# Mutating an antibody Fv against a Cohnella KTSC domain-containing protein

The target is a KTSC domain-containing protein from Cohnella, possibly just one domain of it. The site spans strands, loops and helices, mixing aromatic and charged side chains.

Target: MFTKHTVYKHDNYNMLTVEVQGKTLVVREISEQWGETCHRFLSRPEMMDWAGKRFLPEDFPDGEEGLRNTLEKLKSI

Starting Fv: VH: EVQLVESGGGLVKPGGSLRLSCAASGFDFEFYSMSWVRQTPEKRLEWVATILPSGDKTYFPDSVQGRFTISRDNAKNSLYLQMNSLRAEDTAVYYCARGPKPIIINGKISWGQGTTVTVSS VL: DIVMTQTPLSLSVTPGQPASISCKSSQSLLYSNGNNLLNWYLQKPGQSPQLLIYLASNRDSGVPDRFSGSGSGTDFTLKISRVEAEDVGVYYCLQFYSVRFTFGGGTKVEIK

The two are predicted to dock like this:
């Protein structure tokens, strides 16, 4: 059994998802213009270490709040 | 501070090859798409190549497709451009550019200082 | 490819006077999150292009507030409220809506 979580979604072509496959976490960054990237993690701490480096306040229109919300969603998975 | 330092330019005859390098620092290189952009002697800016963060996907304009290869080494924070079958119209200053991250677009696209490639008989 | 049309080709400006540069794209640069994926660069004499404005309207760190960017979709404007001697150079717009970057043709700004 695995579950898919949408962490954020601008539209059907631009979104971030996490799929839980047993102990494996699969993060997909989907972008219509820039393609899809896929990251596999063997633990939630490993994923959160990646996320803390990947996302910066300037990556979000609402700055620090957007960053905090994204990281909190990832952590709750 | 984002720093991008290009090297490997020089004078080469038509049909020759050059390999350009770009050393990156001041940011987490592995998360960014990277590009090469060139400025012709006429001061026109032209996109030359893009590589996505993992290195698995690359993109080129028709003018260089099949002749140029882009690669990256995320462990060394380095970007490369292999230029083969060079032509006079490839003469330009070549810049290394930090592109956006996928999906959450960081709009600060930074450039290096450039390295000059001259293709002349 | 997305065509970027930049006007004028050149400006000769009295110091202290305003300047305005236009950049138009062949398709919308408005990303799904509300940002326009267009930047402005200044290439000063003998230098590489330097970022001035990102995402159409945000000044890069250290860029004076006399520079402002505006516009959305296909029409974008860079304004310099009071041109100074250090503002001389060639201005370029860049779209990065696509991995296939395209640039405006450049606008040379000179002091008269």
């Amino acid at each position: 059994m695995f579950t898919k979580h949408t962490v954020y979604k601008h539209d059907n072509y631009n979104m971030l998802t996490v799929e839980v496959q047993g102990k494996t976490l699969v993060v997909r960054e989907i972008s219509e213009q820039w393609g899809e990237t896929c990251h596999r993690f063997l633990s939630r701490p490993e994923m959160m270490d990646w996320a803390g480096k990947r996302f910066l306040p300037e990556d979000f229109p609402d700055g620090e709040e957007g960053l905090r919300n994204t990281l909190e969603k990832l952590k709750s998975i | 501070e984002v720093q991008l330092v290009e090297s490997g330019g020089g004078l080469v005859k038509p049909g020759g090859s050059l390999r350009l390098s770009c050393a990156a620092s001041g940011f987490d290189f592995e998360f960014y798409s990277m590009s090469w952009v060139r400025q012709t002697p006429e001061k026109r800016l032209e996109w030359v190549a893009t590589i996505l963060p993992s290195g698995d996907k690359t993109y080129f304009p028709d003018s260089v497709q099949g002749r140029f290869t882009i690669s990256r080494d995320n462990a060394k924070n380095s970007l490369y451009l292999q230029m083969n079958s060079l032509r006079a119209e490839d003469t330009a200053v070549y810049y290394c550019a930090r592109g956006p991250k996928p999906i959450i677009i960081n709009g600060k696209i930074s450039w290096g200082q450039g390295t000059t490639v001259t293709v002349s008989s | 490819d997305i065509v970027m049309t930049q006007t004028p080709l050149s400006l000769s400006v009295t110091p202290g006077q305003p300047a305005s540069i236009s950049c138009k794209s062949s398709q919308s640069l408005l990303y799904s999150n509300g940002n326009n994926l267009l930047n402005w660069y200044l290439q000063k004499p003998g230098q590489s292009p330097q970022l001035l404005i990102y995402l159409a309207s945000n000044r890069d760190s250290g860029v004076p507030d006399r520079f402002s960017g505006s516009g959305s979709g296909t029409d974008f404007t860079l304004k310099i409220s009071r041109v100074e001697a250090e503002d001389v150079g060639v201005y370029y717009c860049l779209q990065f809506y696509s991995v296939r970057f395209t640039f405006g043709g450049g606008t040379k700004v000179e002091i008269k």

Numbering runs sequentially along each chain, with binder residues marked VH or VL. The structures and the effect of every mutation are computed predictions, not measurements.

## VL Phe96→Leu

VL Phe96, in CDR-L3, grazes target Trp34. With leucine, predicted binding is flat versus the running best, here the starting Fv. The new residue hydrogen-bonds to target Trp34 through its backbone, which needs no particular side chain.

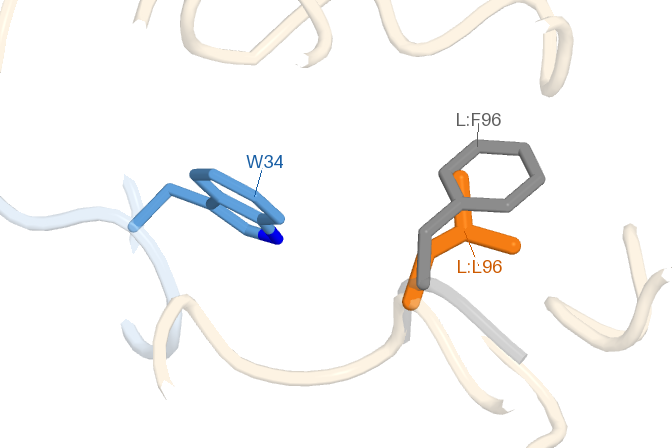
VL Phe96→Leu beside target Trp34, with the old side chain gray, the new one orange and the target blue. In every panel, a dashed line is a polar contact in that particular model; a bond that most other predictions lack is treated as absent in the text.

## VH Phe31→Glu and VL Tyr97→Ser

VH Phe31, in CDR-H1, rests against target Trp50, Lys53 and Arg54, while VL Tyr97, in CDR-L3, meets target Gln33. When both mutations are applied, binding is expected to weaken. No reliable pose emerges. Lost aromatic packing is plausible, but neither mutation can be blamed individually.

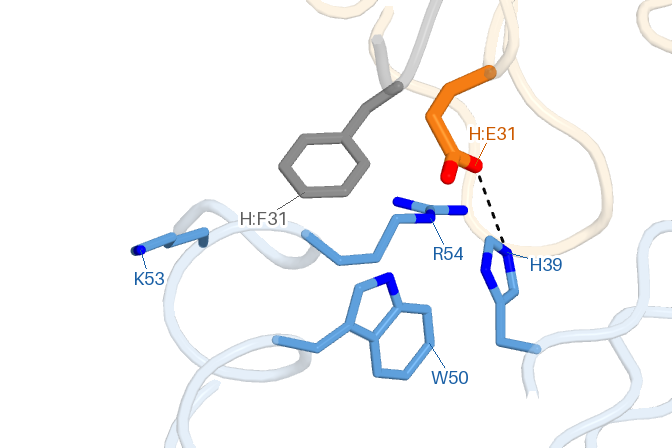
VH Phe31→Glu with target His39, Trp50, Lys53 and Arg54.

## VH Asp28→Gln

VH Asp28, in CDR-H1, just reaches target Lys53. The glutamine variant is predicted to bind about as well as the running best. It lies more closely against that lysine, perhaps trading charge attraction for packing.

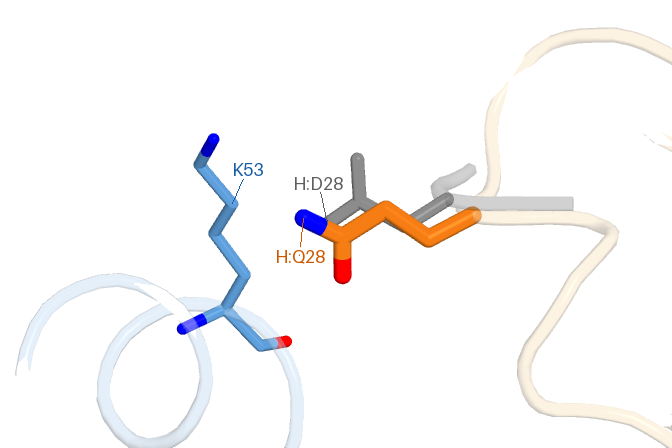
VH Asp28→Gln beside target Lys53.

## VH Phe31→Gln

This design changes only VH Phe31, the ring against the target helix bearing Trp50, Lys53 and Arg54. Glutamine appears detrimental to predicted binding. The complex cannot be placed confidently, but glutamine is neutral, so losing the ring seems costly even without adding charge.

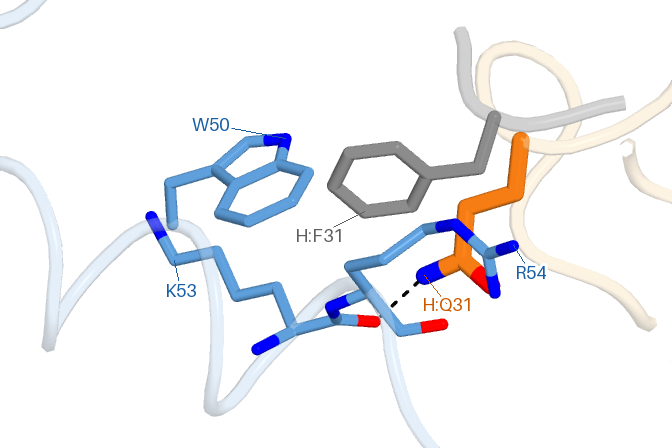
VH Phe31→Gln with target Trp50, Lys53 and Arg54.

## VH Pro100→Ala and VL Ser32→Ala

VH Pro100, in CDR-H3, sits against target Trp34; VL Ser32, in CDR-L1, skims target His10, Asp11 and Asn14. With both alanines, computed binding stays level. VH Ala100 keeps the tryptophan contact and VL Ala32 meets target His10, suggesting neither original side chain is essential.

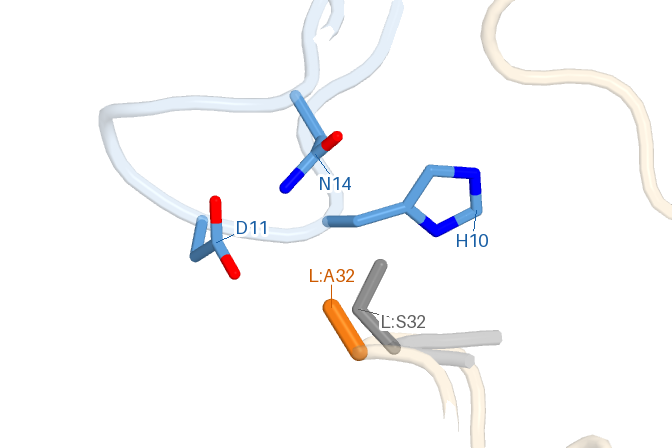
VL Ser32→Ala with target His10, Asp11 and Asn14.

## VL Ser32→Thr and VL Tyr97→Trp

VL Ser32 brushes target His10, Asp11 and Asn14, and VL Tyr97 leans on target Gln33. When both are replaced, binding is expected to persist essentially unchanged. Threonine meets target Asp11 and tryptophan stays on target Gln33, so the extra bulk seems merely tolerated.

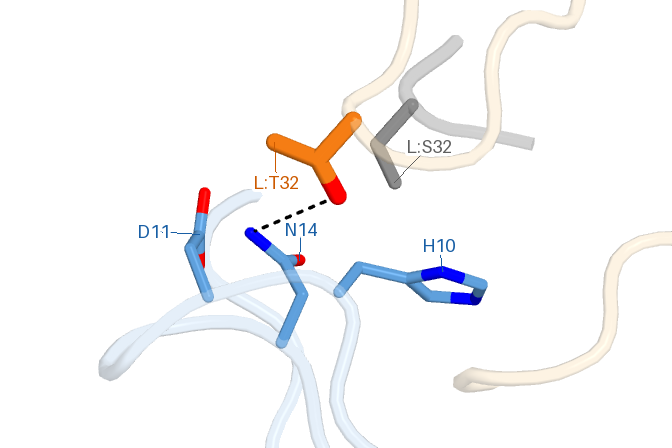
VL Ser32→Thr with target His10, Asp11 and Asn14.

## VH Pro102→Ala

VH Pro102, in CDR-H3, lightly touches target Glu29, Thr37 and Arg54. The alanine variant is predicted to match the running best. It settles against target Glu29 while VH Ile103 leaves target Tyr8, possibly an even exchange.

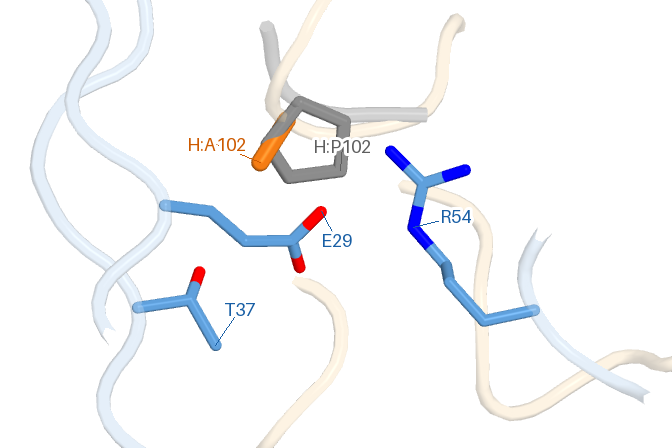
VH Pro102→Ala with target Glu29, Thr37 and Arg54.

## VH Phe31→Trp

Here a larger aromatic replaces VH Phe31 against target Trp50, Lys53 and Arg54. The mutation appears harmful to modelled binding, and no dependable pose results. Taken with glutamate and glutamine, this suggests a need for phenylalanine's size and shape as well as its hydrophobicity.

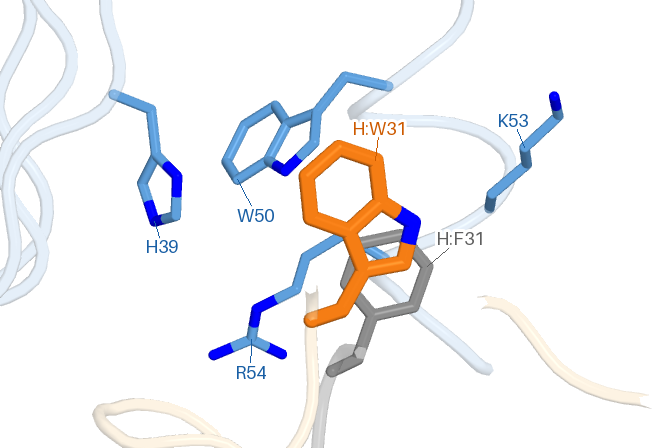
VH Phe31→Trp with target His39, Trp50, Lys53 and Arg54.

## VH Ile103→Tyr

VH Ile103, in CDR-H3, contacts target strand residues Tyr8 and Ile30. With tyrosine, predicted binding is flat. The ring touches target Tyr8, Leu16 and Phe55, apparently swapping one hydrophobic fit for another.

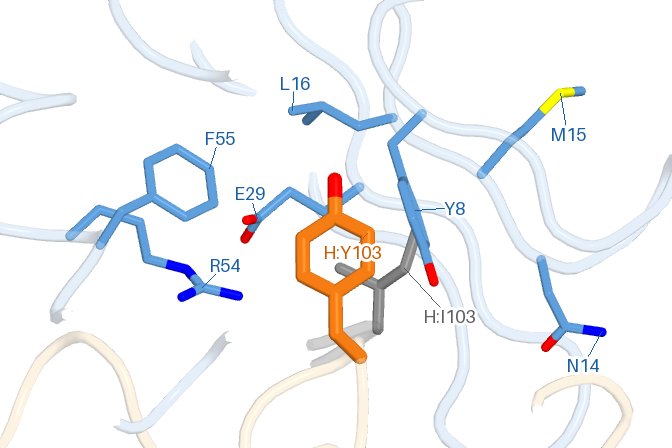
VH Ile103→Tyr with target residues including Tyr8, Leu16 and Phe55.

## VH Ile104→Leu

Neighbouring VH Ile104 lies against target Asp59. When leucine replaces it, binding is expected to hold steady. Leucine also reaches target Tyr8, Phe55 and Phe60, but VH Ile103 loses that tyrosine, which may cancel the gain. The starting Fv remains the running best.

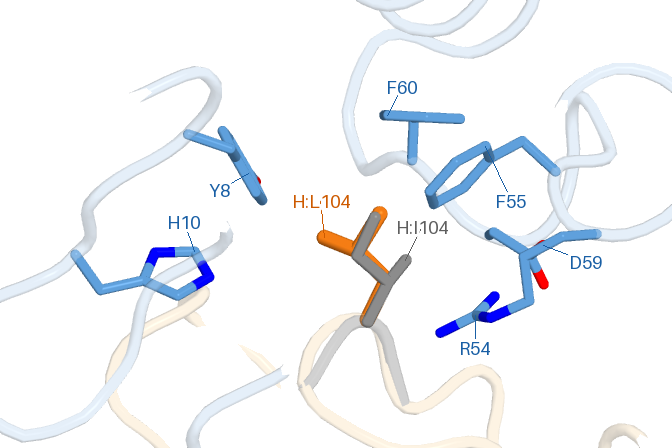
VH Ile104→Leu with target residues including Tyr8, Phe55, Asp59 and Phe60.

## VL Val99→Pro

VL Val99, in CDR-L3, touches target Trp34. The proline variant is predicted to bind more tightly and becomes the running best. Proline keeps that partner, so the contacts don't explain the gain; its restricted backbone may steady the loop.

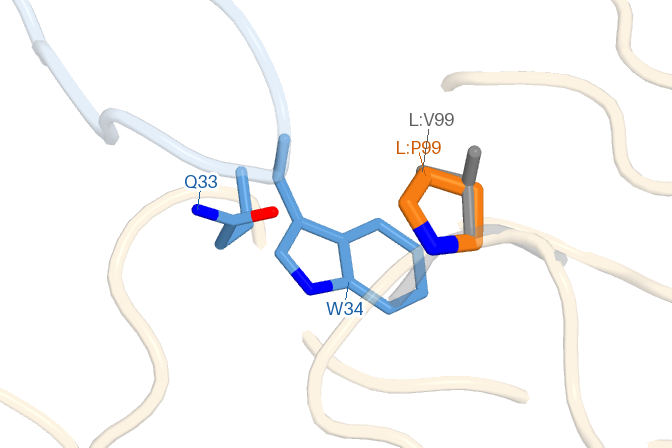
VL Val99→Pro with target Gln33 and Trp34.

## VL Tyr97→Trp and VL Phe101→Leu

In CDR-L3, VL Tyr97 meets target Gln33 and VL Phe101 meets target Trp34. The pair appears beneficial to predicted binding, and both mutations carry forward.

Each keeps its partner, while the VL Phe96 backbone gains a hydrogen bond to target Trp34 and VH Pro102 reaches target Glu29. Redistributing bulk may seat the target loop better. The earlier tryptophan design differs elsewhere too, so it doesn't isolate either mutation.

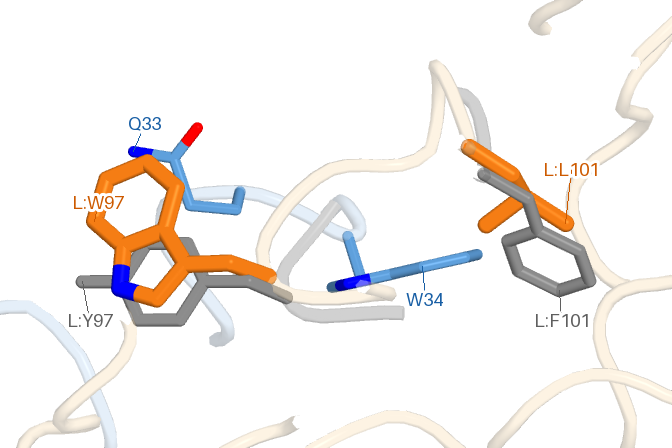
VL Tyr97→Trp and VL Phe101→Leu with target Gln33 and Trp34.

## VH Lys101→Arg and VL Pro99→Gln

VH Lys101, in CDR-H3, forms a salt bridge with target Asp59 and hydrogen-bonds to the backbone of target Arg54, despite their like charges. VL Pro99 now touches target Gln33 and Trp34. With both mutations, predicted binding is sharply down versus the running best.

Arginine preserves both polar interactions, and glutamine stays on target Trp34 while bonding to the target Gln33 backbone. These contacts don't explain the drop. Lost proline rigidity or the accompanying shift in CDR-H3 packing could contribute.

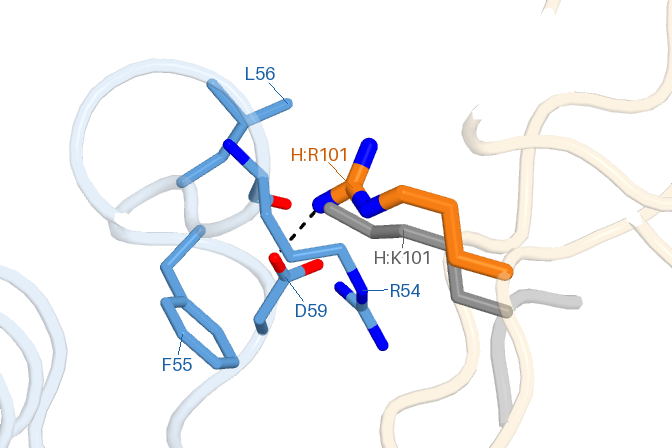
VH Lys101→Arg with target Arg54, Phe55, Leu56 and Asp59.

## VH Asp28→Thr and VH Leu52→Phe

VH Asp28 grazes target Lys53, and VH Leu52, in CDR-H2, rests on target Trp34. When both mutations are applied, binding is expected to strengthen, making this the running best.

Threonine has no consistent partner, while phenylalanine covers target Trp34 and Gly35. A flat ring may suit the backbone that glycine leaves exposed, though the two mutations' contributions remain unseparated.

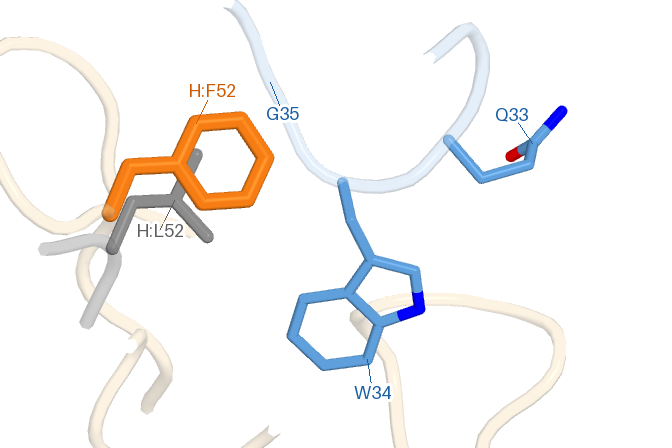
VH Leu52→Phe with target Gln33, Trp34 and Gly35.

## VH Lys101→Glu

This mutation reverses the charge of VH Lys101, which pairs with target Asp59 and the target Arg54 backbone. The variant is predicted to bind far less tightly. Glutamate loses both interactions and only brushes the arginine. Repulsion from target Asp59 probably outweighs any attraction to target Arg54.

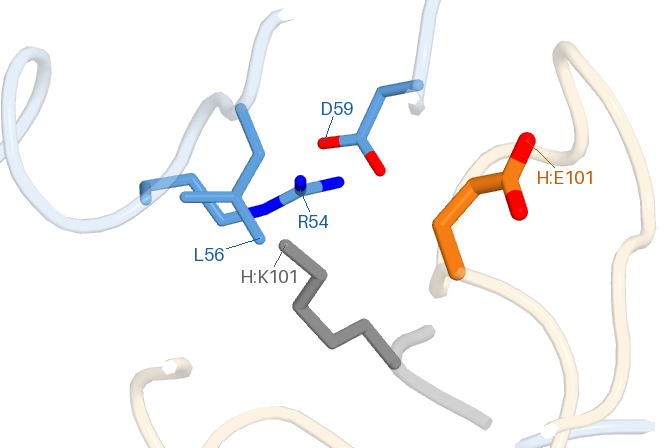
VH Lys101→Glu with target Arg54, Leu56 and Asp59.

## VH Tyr32→Val

VH Tyr32, in CDR-H1, makes only glancing contact with target Leu56. Valine appears strongly detrimental to predicted binding and is not kept. It has no stable target contact, but so small a loss hardly explains the drop. The tyrosine may support the surrounding binder loops.

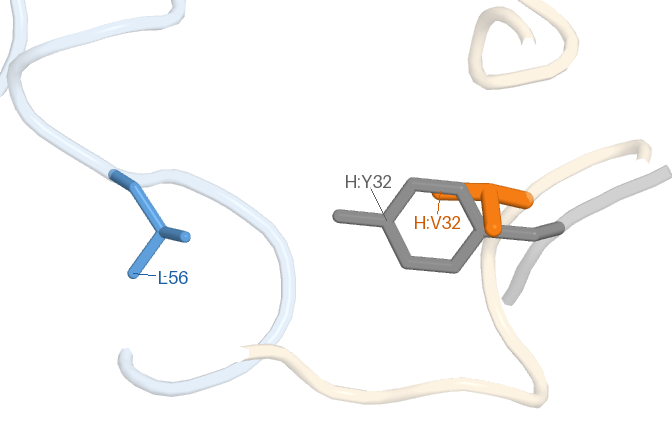
VH Tyr32→Val beside target Leu56.

## VH Pro53→Thr

VH Pro53, in CDR-H2, just reaches target Thr37. With threonine, computed binding is up, and the mutation is kept. The contact stays marginal and VH Ile103 loses target Tyr8, so the contacts offer no explanation. A freer backbone might help position neighbouring VH Phe52.

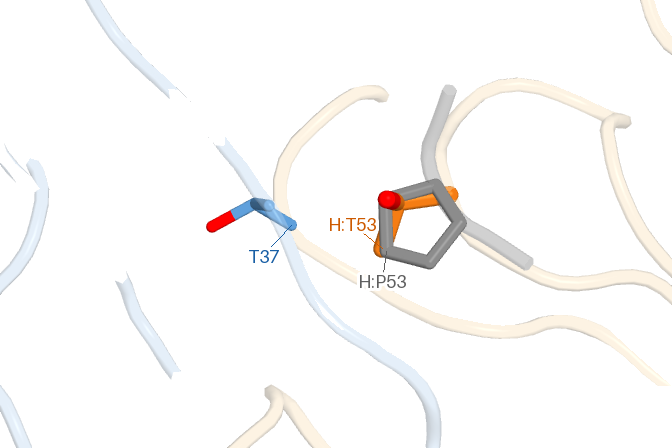
VH Pro53→Thr beside target Thr37.

## The best design overall

The best design carries VH Asp28→Thr, Leu52→Phe and Pro53→Thr, plus VL Tyr97→Trp, Val99→Pro and Phe101→Leu. Its predicted binding is far better than the starting Fv's, with a confidently modelled interface.

Final Fv: VH: EVQLVESGGGLVKPGGSLRLSCAASGFTFEFYSMSWVRQTPEKRLEWVATIFTSGDKTYFPDSVQGRFTISRDNAKNSLYLQMNSLRAEDTAVYYCARGPKPIIINGKISWGQGTTVTVSS VL: DIVMTQTPLSLSVTPGQPASISCKSSQSLLYSNGNNLLNWYLQKPGQSPQLLIYLASNRDSGVPDRFSGSGSGTDFTLKISRVEAEDVGVYYCLQFWSPRLTFGGGTKVEIK

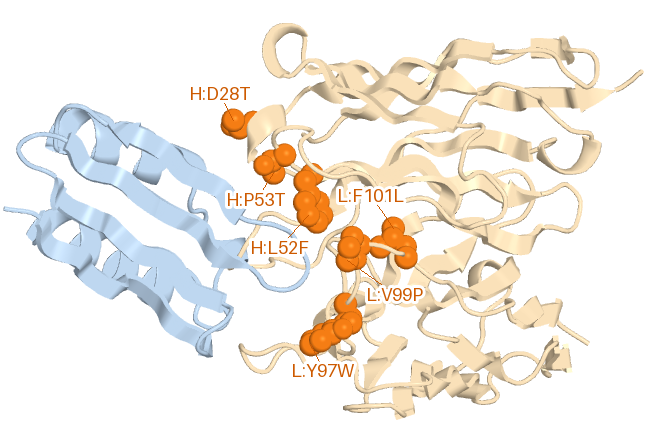
The whole final complex, with the target pale blue, the binder pale orange and the mutated side chains as orange spheres.

## What this target wants

The predictions favor a largely hydrophobic enclosure around target Trp34, built from both chains. VH Phe52 and Pro100 and VL Pro99 and Leu101 line it, with VL Trp97 against target Gln33. The gains cluster here, although only VL Pro99 and nearby VH Thr53 are isolated as improvements.

They also favor phenylalanine at VH 31 against the target helix, lysine at VH 101 beside target Asp59, and tyrosine at VH 32 despite its light contact. Hydrophobic side chains at VH 103 and 104 tolerate some variation, but broader packing there brings no predicted gain.

The changes to avoid, by these predictions, are polar or larger residues at VH 31, an acid at VH 101, valine at VH 32, and VH Arg101 combined with VL Gln99.